A histidine near the start of a helix, flanked in sequence by cysteines, marks the binding site on this target, a copper chaperone from Actinomycetes. The binder is an antibody Fv. All structures and binding effects described here are computed, not measured.

Target sequence: MTESTYSVRGMVCGHCAGFVSEEMERVAGVTAVAVDVESGEVTVTTDRDLDIADVRAAVEEAGYELDDRHSRRP

Starting design: VH: QVELVQSGAEVKKPGESLKISCKGSGYRFKFRAIGWVRQAPGKGLEWMGEINLYNSKIEYSPSFQGQVTISADKSISTAYLQWSSLKASDTAMYYCAREFPGSPALAYWGQGTLVTVSS VL: DIALTQPASVSGSPGQSITISCTGTSSNIGGNDFVSWYQQHPGKAPKLMIYEVSKRPSGVSNRFSGSKSGNTASLTISGLQAEDEADYYCSSYVISTDRHVFGGGTKLTVL

Co-folded model of the target and the binder:
């Protein structure tokens, strides 16, 4: 199990965590998602390495933008 | 296909209790908020409150705080609106609504539940 | 929560354009992009026509457009048609409170 934290722009409302979590949980290998709307940080627990393109697609499907400059890979 | 199906019309007397339901299908219930909107006969829409199924938080409009109870049962994908003691002024159409993908805008609406409270 | 102000009624002839205003505050309109518009025909549930000020859901005609300036949001309907005759509500999701607020509604009559 690996933990990765991504920076996400555009999360300004109290419903944003649900939108992001729903799309992130559809990404293969994701087992848990934690969202901090105020900081814009999304932490995922995974059973495999994630492709950043799949992460970006999930974030964009939720209506937000992935900030690659702050993404961390384990 | 996202659908919200509400319980049937109710005719009640003042002082009676009531619980009406809104069952969601065609989406993952646990990630979204379900709101309740009242419309008195001939009047406008009034947002009553919501339950955010993702974090289980309930937010009420100040006008409805203490007047109704909002709840949900995630195991059957159902939200509820409940009165402990109905008043004649509770006569209205009650809609449940679910947010648009990626926005809190209310995109999906139930068919409405007409509640009539009269002696 | 502060209500949004709409005109009680507006009217127009087929083919014309009309605009419905929705005035609030800096907290619910001016500094807030979660502004929506709903159409409601008699006996029907409301239908989302515009969200986030100016975006249209799939299936909504491009005759419907939204904008805002200062604390006033506007819904514009171009090429007015008889089926546009309905009640129209603006709404705001207020970020600081996590609550929705509706305007009082505007009855559109097509003459």
């Amino acid at each position: 199990m690996t933990e990765s934290t991504y920076s996400v722009r555009g999360m300004v409302c109290g419903h944003c965590a649900g939108f992001v979590s729903e799309e992130m949980e559809r990404v293969a290998g994701v087992t848990a998602v934690a969202v901090d709307v105020e900081s814009g940080e999304v932490t995922v627990t995974t059973d495999r390495d994630l492709d950043i393109a799949d992460v970006r697609a999930a974030v964009e499907e939720a209506g937000y933008e992935l900030d690659d400059r702050h993404s961390r890979r384990p | 296909q996202v659908e919200l199906v509400q319980s049937g019309a109710e005719v009640k007397k003042p002082g009676e209790s009531l619980k009406i339901s809104c069952k969601g299908s065609g989406y993952r219930f646990k990630f979204r908020a379900i709101g309740w909107v009242r419309q008195a006969p001939g009047k406008g829409l009034e947002w009553m409150g919501e339950i955010n199924l993702y974090n289980s938080k309930i937010e009420y409009s100040p006008s409805f705080q203490g007047q109704v109870t909002i709840s949900a049962d995630k195991s059957i994908s159902t939200a509820y609106l409940q009165w402990s003691s109905l008043k004649a002024s509770d006569t209205a159409m009650y809609y449940c609504a679910r947010e648009f993908p990626g926005s809190p805008a209310l995109a999906y609406w139930g068919q409405g539940t007409l509640v009539t409270v009269s002696s | 929560d502060i209500a949004l102000t709409q005109p009680a009624s507006v009217s127009g002839s087929p083919g014309q354009s009309i605009t419905i205003s929705c005035t609030g505050t800096s907290s619910n309109i001016g500094g807030n992009d979660f502004v929506s518009w709903y159409q409601q025909h008699p006996g029907k549930a409301p239908k989302l026509m515009i969200y986030e000020v100016s975006k249209r859901p799939s299936g909504v005609s491009n005759r419907f457009s939204g904008s805002k300036s200062g604390n006033t949001a506007s819904l514009t309907i171009s090429g007015l048609q008889a089926e546009d005759e309905a009640d129209y509500y603006c709404s705001s999701y207020v970020i600081s409170t996590d609550r929705h607020v509706f305007g009082g509604g505007t009855k559109l009559t097509v003459l």

The prefixes H: and L: denote the binder's heavy and light chains, and unprefixed residues belong to the target. Numbering is sequential along each chain.

In the starting model, that histidine, His15, hydrogen-bonds to H:Glu50 and H:Glu99 and rests against L:Tyr93. Along the helix, H:Tyr54 covers Ala17, Gly18 and Ser21, H:Phe31 lies over Ser21, Glu22 and Glu25, and H:Arg32 pairs with Glu22. H:Arg28 and H:Lys30 form salt bridges with Glu25, while the light chain meets the loop from Val12 to Gly14. Each trial applies its swaps to the reference, meaning the best design so far.

## Trial 1

H:Arg32Tyr, H:Glu99Asp and L:His100Trp together give a large predicted gain in affinity. H:Tyr32 keeps the arginine's contact with Phe19 and replaces the Glu22 salt bridge with packing and a hydrogen bond. The shorter H:Asp99 still bonds to His15 and lies against His15 and Phe19, while L:Trp100 only grazes His15. Elsewhere, H:Phe31 reaches Gly18, H:Ala33 meets His15 and H:Pro104 meets Cys13. This suggests a closer overall fit, though no single swap can be credited. The variant becomes the reference.

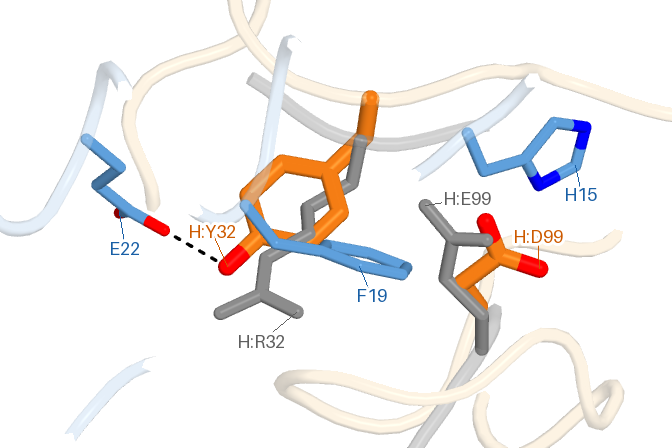
H:Glu99Asp and H:Arg32Tyr, with old side chains in gray, new ones in orange, and target His15, Phe19 and Glu22 in blue. These views use one predicted model apiece and draw its polar contacts as dashes; the text goes by what most predictions agree on, which may be fewer bonds.

## Trial 2

When L:Trp100Phe is applied, binding is expected to strengthen. Either ring merely brushes His15, and a hydrogen bond from L:Tyr93 to the Gly14 backbone is lost, so the contacts do not explain the gain. The smaller ring may fit better among neighbouring binder residues. The swap is carried forward.

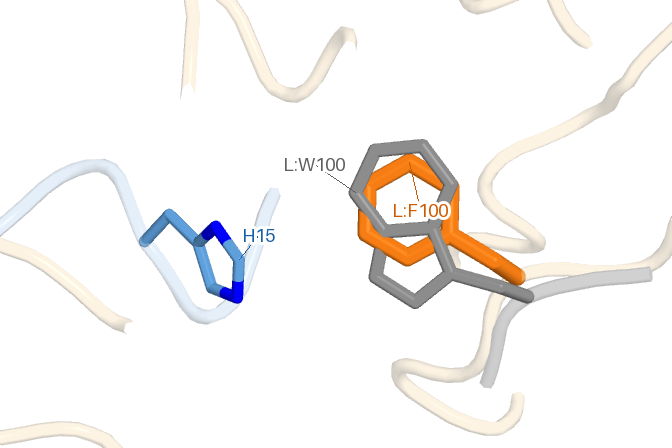
L:Trp100Phe beside target His15.

## Trial 3

The modelled interaction between the target and the H:Phe31Ser variant suffers greatly. Phenylalanine spans Gly18, Ser21, Glu22 and Glu25, whereas serine reaches only Glu22, to which it hydrogen-bonds. The H:Lys30 salt bridge to Glu25 and the H:Tyr54 bond to Ser21 also disappear. The ring probably both covers the helix and steadies its neighbours, and the reference keeps it.

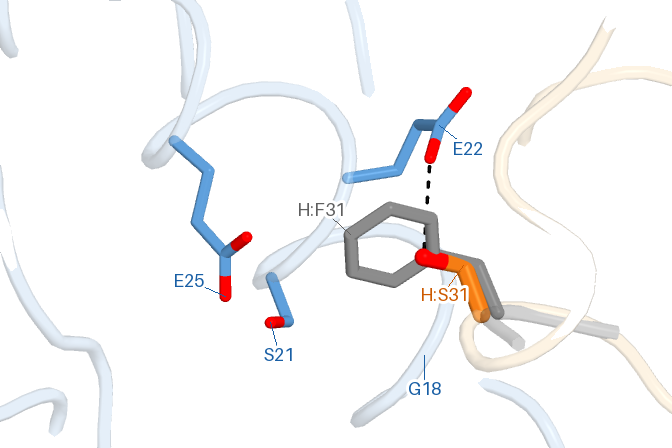
H:Phe31Ser with target Gly18, Ser21, Glu22 and Glu25.

## Trial 4

Computed against the reference, the combination of H:Arg28Met, L:Phe34Leu and L:Ile95Tyr is negative for binding. Uncharged methionine gives up the salt bridge to Glu25, and leucine loses the ring's hold on Val12 and Cys13. L:Tyr95 touches Val12 as isoleucine does, and H:Pro104 gains contact with His15. Losses at either end of the site could be responsible. None of the swaps is kept.

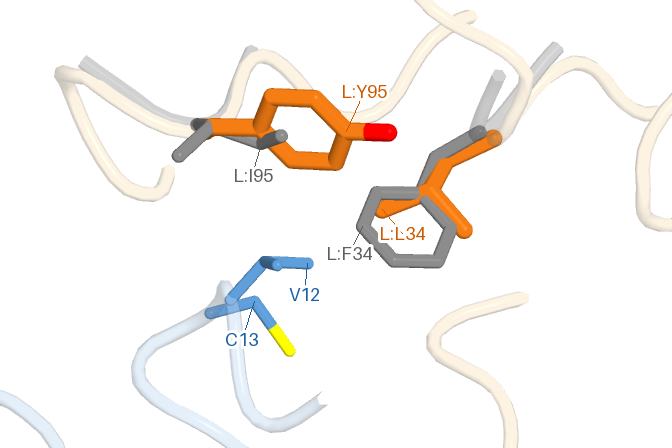
L:Phe34Leu and L:Ile95Tyr beside target Val12 and Cys13.

## Trial 5

Adding H:Ser103Ile to the binder is predicted to make binding weaker. Both side chains only skim Phe19, so the contacts offer no explanation. A bulky, branched residue may suit the shape of CDR-H3 less well. The reference is unchanged.

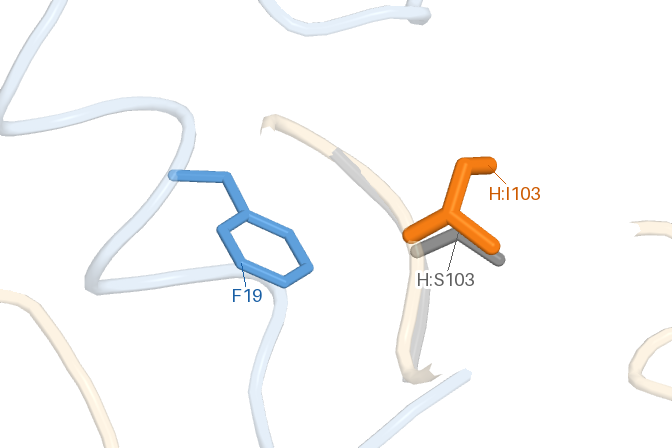
H:Ser103Ile near target Phe19.

## Trial 6

H:Phe31His, H:Asn52Glu and L:Tyr93Asn make predicted binding much weaker. The variant cannot be placed reliably on the target, so its contacts are unknown. In the reference, H:Phe31 covers the helix, H:Asn52 bonds to the Gly14 backbone, and L:Tyr93 lies against Cys13 and His15. More polar replacements for the rings, or a new charge near the backbone, could disrupt this arrangement. The reference stands.

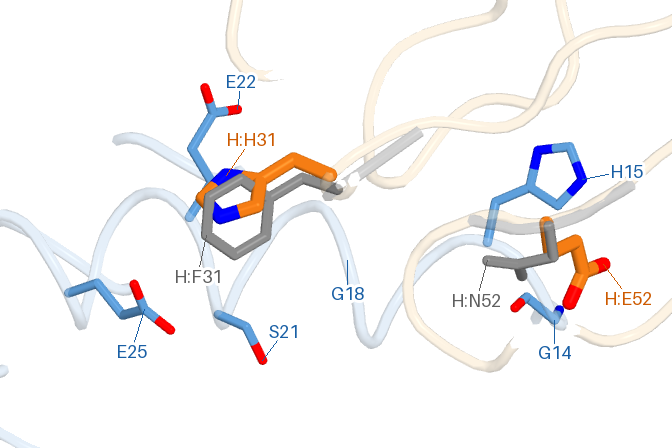
H:Phe31His and H:Asn52Glu laid onto the reference pose, with target Gly14, His15, Gly18, Ser21, Glu22 and Glu25.

## Trial 7

For H:Phe31Trp, the prediction is a large loss in affinity. Tryptophan covers the same helix residues as phenylalanine and adds a hydrogen bond to Glu25, but H:Tyr54 loses its bond to Ser21. The larger ring may shift how the binder sits on the helix, at a cost the new bond does not repay. H:Phe31 stays.

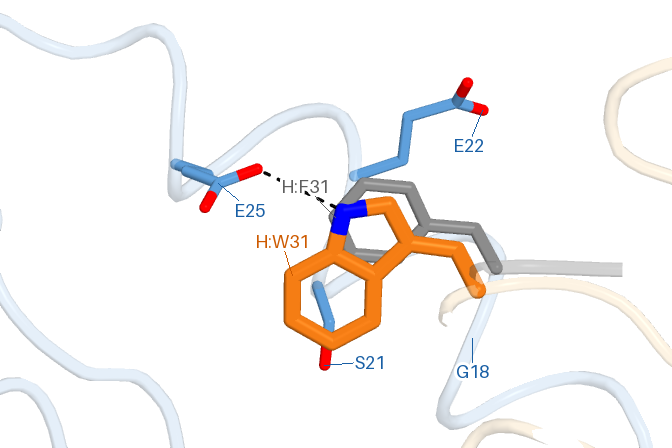
H:Phe31Trp with target Gly18, Ser21, Glu22 and Glu25.

## Trial 8

When H:Arg28His, H:Tyr32Met and H:Pro104Trp are applied, binding is expected to weaken sharply. No dependable pose emerges. The swaps remove the arginine that pairs with Glu25, the tyrosine that engages Phe19 and Glu22, and the compact proline against Cys13. Lost polar contacts and crowding by tryptophan are both plausible causes, and the variant is set aside.

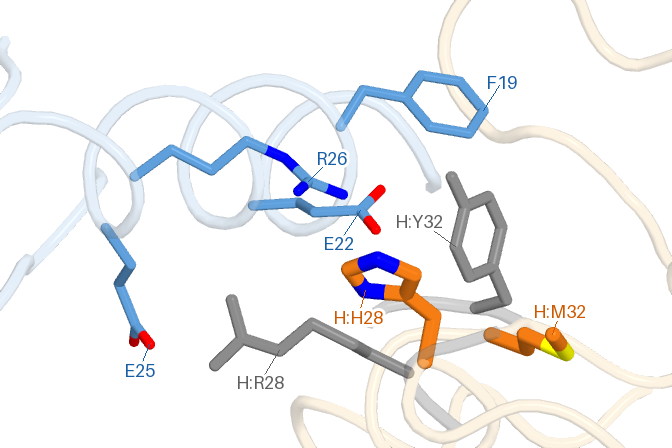
H:Arg28His and H:Tyr32Met laid onto the reference pose, with target Phe19, Glu22, Glu25 and Arg26.

## Trial 9

With H:Lys30Arg, H:Phe31Tyr and L:Asn32Ser, the modelled interaction suffers. H:Arg30 does not maintain the lysine's salt bridge to Glu25 in this variant. H:Tyr31 hydrogen-bonds to that glutamate but no longer touches Gly18, and neither L:Asn32 nor L:Ser32 has a lasting target contact. The added hydroxyl may draw the ring toward Glu25, although its effect is not isolated. The reference is retained.

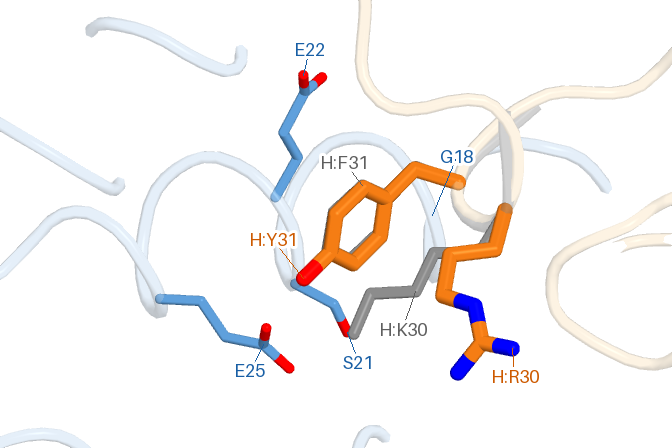
H:Phe31Tyr and H:Lys30Arg with target Gly18, Ser21, Glu22 and Glu25.

## Trial 10

Computed against the reference, H:Phe100Ala is roughly flat for binding. This position has only a glancing contact with Phe19 before and after, which suggests that its ring contributes little to the interface. The swap is not carried forward.

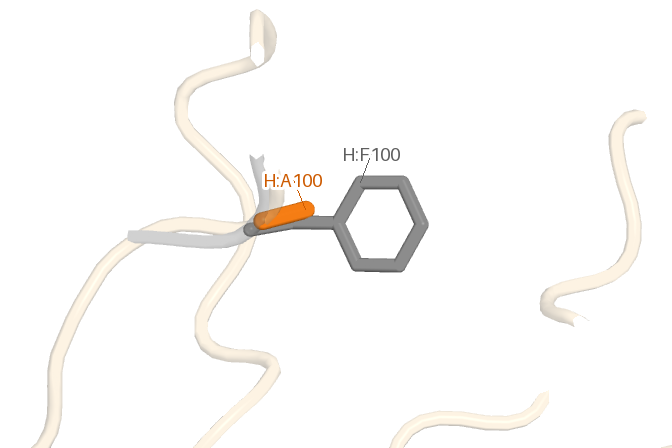
H:Phe100Ala, with no target residue close enough to be drawn.

## Trial 11

Adding H:Tyr54Arg, H:Ser103Gly and L:Tyr93Leu is predicted to make binding far weaker, and the binder's placement becomes uncertain. A flexible, charged arginine may be a poor substitute for the ring lying over the small residues Ala17, Gly18 and Ser21. Leucine also removes the aromatic face beside Cys13 and His15, and glycine may loosen CDR-H3. The reference stays as it is.

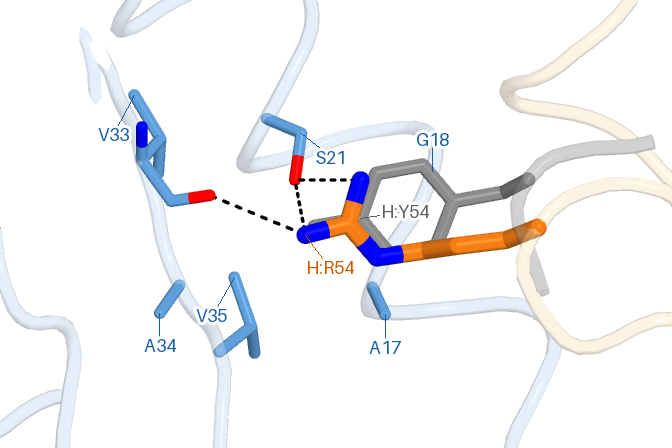
H:Tyr54Arg with target Ala17, Gly18, Ser21, Val33, Ala34 and Val35.

## Trial 12

H:Phe31Val, H:Asp99Phe and L:Tyr93Gln make computed binding much weaker. Without a trustworthy pose, only the old contacts guide interpretation. Phenylalanine cannot reproduce the aspartate's hydrogen bond to His15, glutamine offers that histidine no ring, and valine is probably too short to span Gly18 through Glu25. The swaps are dropped.

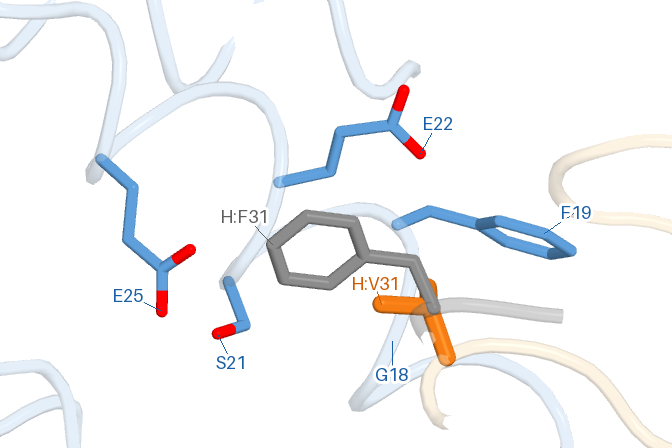
H:Phe31Val with target Gly18, Phe19, Ser21, Glu22 and Glu25.

## Trial 13

The expected result of H:Phe31Trp, H:Tyr54Ile and H:Asp99Asn is a large loss in affinity. The complex has no well-defined arrangement. Isoleucine lacks the hydroxyl that can bond to Ser21, and asparagine removes a negative charge beside His15. Because H:Phe31Trp is very costly alone in trial 7, this result says little about the other swaps. The reference holds.

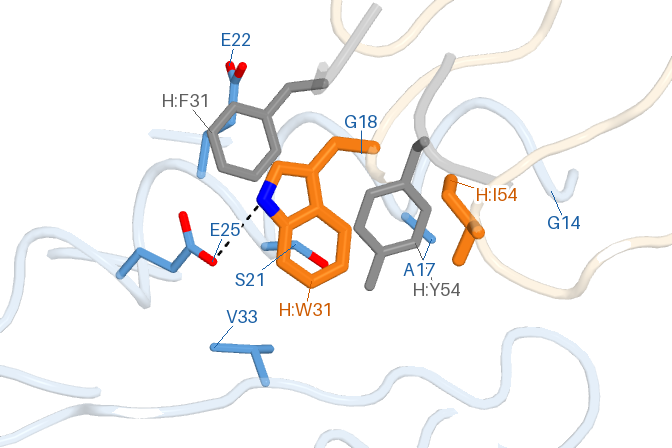
H:Phe31Trp and H:Tyr54Ile with target residues including Ala17, Gly18, Ser21, Glu22 and Glu25.

## Trial 14

When H:Tyr54Trp, H:Pro104Ala and L:Tyr93Gln are applied, predicted binding weakens greatly, and the variant finds no reliable position on the target. H:Pro104 and L:Tyr93 both touch Cys13 in the reference, so replacing them may undo its packing against both chains. Tryptophan could also be too large for the tyrosine's place over Ala17 and Gly18. Nothing is carried forward.

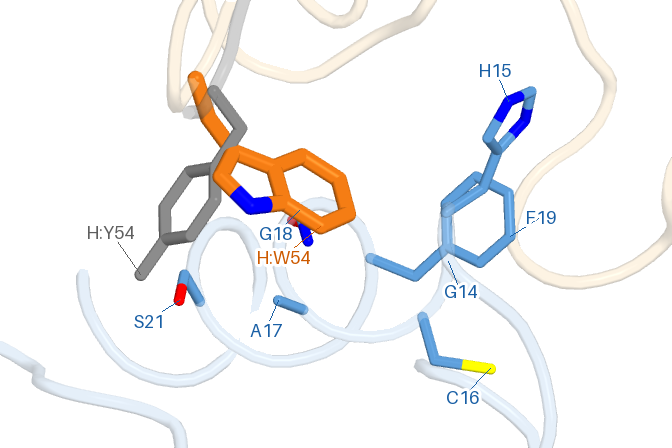
H:Tyr54Trp laid onto the reference pose, with target Gly14 through Phe19 and Ser21.

## Trial 15

Computed against the reference, H:Gly102Ile is strongly negative for binding. The glycine only brushes Phe19, Ala62 and Tyr64, yet this swap alone leaves the pose unresolved. There may be little room for a side chain here, or the loop may need backbone angles that glycine adopts most easily. Sparse contact therefore need not mean that a position is free to change. H:Gly102 stays.

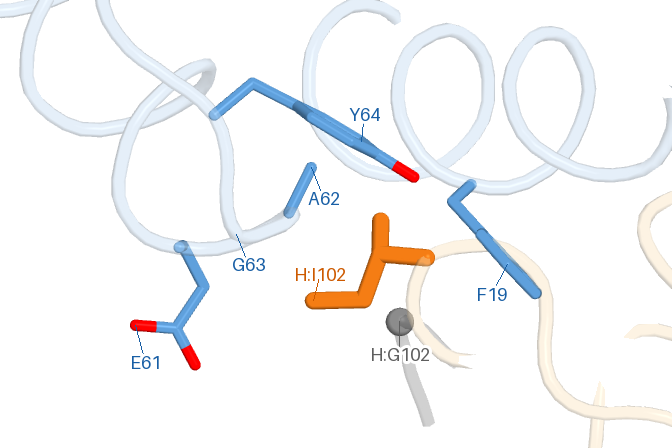
H:Gly102Ile laid onto the reference pose, with target Phe19 and Glu61 through Tyr64.

## Trial 16

Adding H:Tyr54Val, H:Gly102Phe and L:Asp98Gln is expected to make binding far weaker. Valine keeps Ala17 and Gly18 but loses both packing and hydrogen bonding to Ser21. H:Phe102 lies against Glu61 and Ala62, while L:Gln98 retains the Gly14 backbone bond, bonds to the Val12 backbone and touches Cys13. H:Pro104 and L:Phe100 now meet His15, and L:Tyr93 bonds to the Gly14 backbone. The loss at Ser21, or strain from replacing the glycine, may outweigh all these additions. The reference is unchanged.

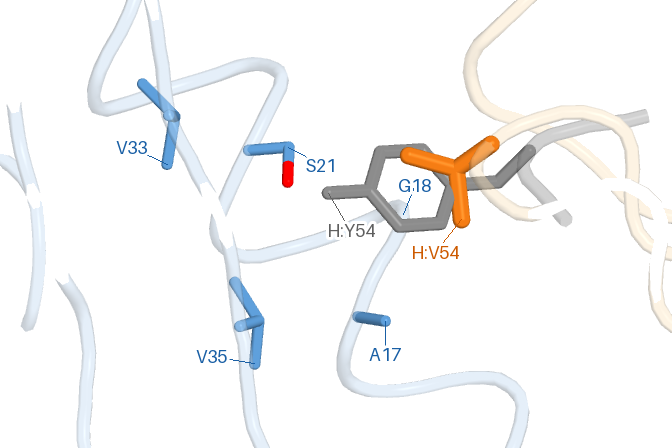
H:Tyr54Val with target Ala17, Gly18, Ser21, Val33 and Val35.

## Trial 17

H:Tyr54Val, H:Pro104Gly and L:Ile95Trp make modelled binding much weaker, with a pose too uncertain to assign contacts. Valine cannot supply the tyrosine's bond to Ser21, glycine removes the rigid ring beside Cys13, and tryptophan adds bulk where isoleucine meets Val12. Any of these could contribute, and none is kept.

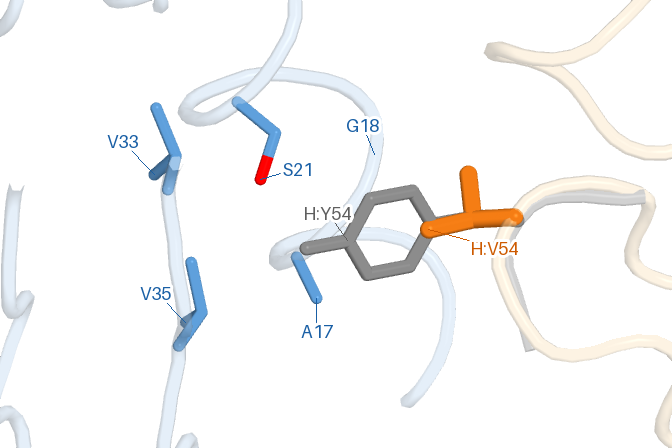
H:Tyr54Val laid onto the reference pose, with target Ala17, Gly18, Ser21, Val33 and Val35.

## Trial 18

For H:Lys30Arg, the prediction is no real difference in affinity. Arginine preserves the salt bridge to Glu25, so either positive side chain appears to serve. This suggests that the loss in trial 9 comes from the other swaps or from their combination with this one. The reference keeps lysine.

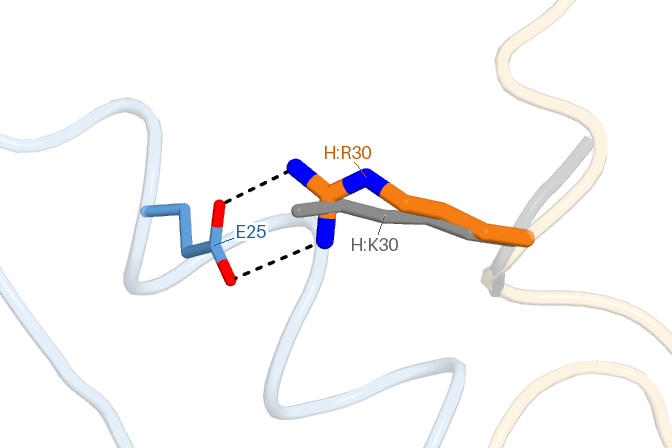
H:Lys30Arg beside target Glu25.

## The final design and the target's preferences

The best design is the variant from trial 2, which differs from the start by H:Arg32Tyr, H:Glu99Asp and L:His100Phe. It is predicted to bind far better than the starting design, with moderate confidence in the modelled interface.

Final design: VH: QVELVQSGAEVKKPGESLKISCKGSGYRFKFYAIGWVRQAPGKGLEWMGEINLYNSKIEYSPSFQGQVTISADKSISTAYLQWSSLKASDTAMYYCARDFPGSPALAYWGQGTLVTVSS VL: DIALTQPASVSGSPGQSITISCTGTSSNIGGNDFVSWYQQHPGKAPKLMIYEVSKRPSGVSNRFSGSKSGNTASLTISGLQAEDEADYYCSSYVISTDRFVFGGGTKLTVL

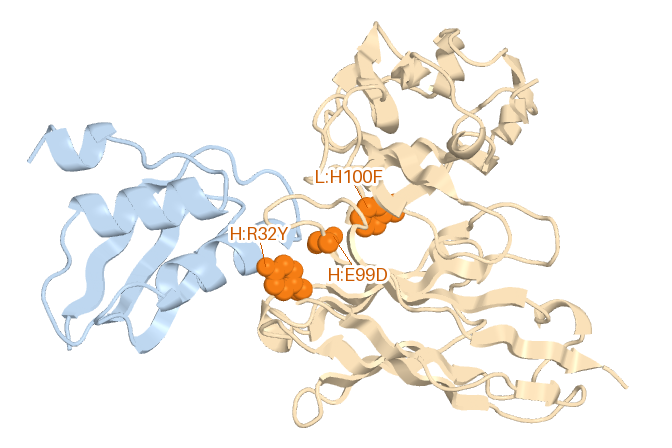
The whole final complex, with the target in pale blue, the binder in pale orange and the side chains that differ from the start as orange spheres.

Along the helix, the predictions favor aromatic side chains of the appropriate size. The clearest case is H:Phe31, where both serine and tryptophan are very costly. H:Tyr32 against Phe19 and Glu22, and H:Tyr54 against Ala17, Gly18 and Ser21, combine packing with hydrogen bonding, though their support comes only from combined swaps. Glu25 is met by positive charge from H:Arg28 and from either H:Lys30 or H:Arg30.

Around His15, the favored design supplies acidic hydrogen-bond partners in H:Glu50 and H:Asp99 and a ring in L:Tyr93, with L:Phe100 preferred to tryptophan nearby. Val12 and Cys13 receive nonpolar cover from L:Phe34, L:Ile95 and H:Pro104, while H:Asn52 and L:Asp98 bond to the Gly14 backbone.

The predictions argue against bulky replacements for H:Gly102 and H:Ser103, even though the nearby ring of H:Phe100 appears dispensable. They also disfavor every tested combination that replaces H:Tyr54, H:Pro104 or L:Tyr93, and they give no reward for extra contacts gained at the expense of the existing fit on the helix.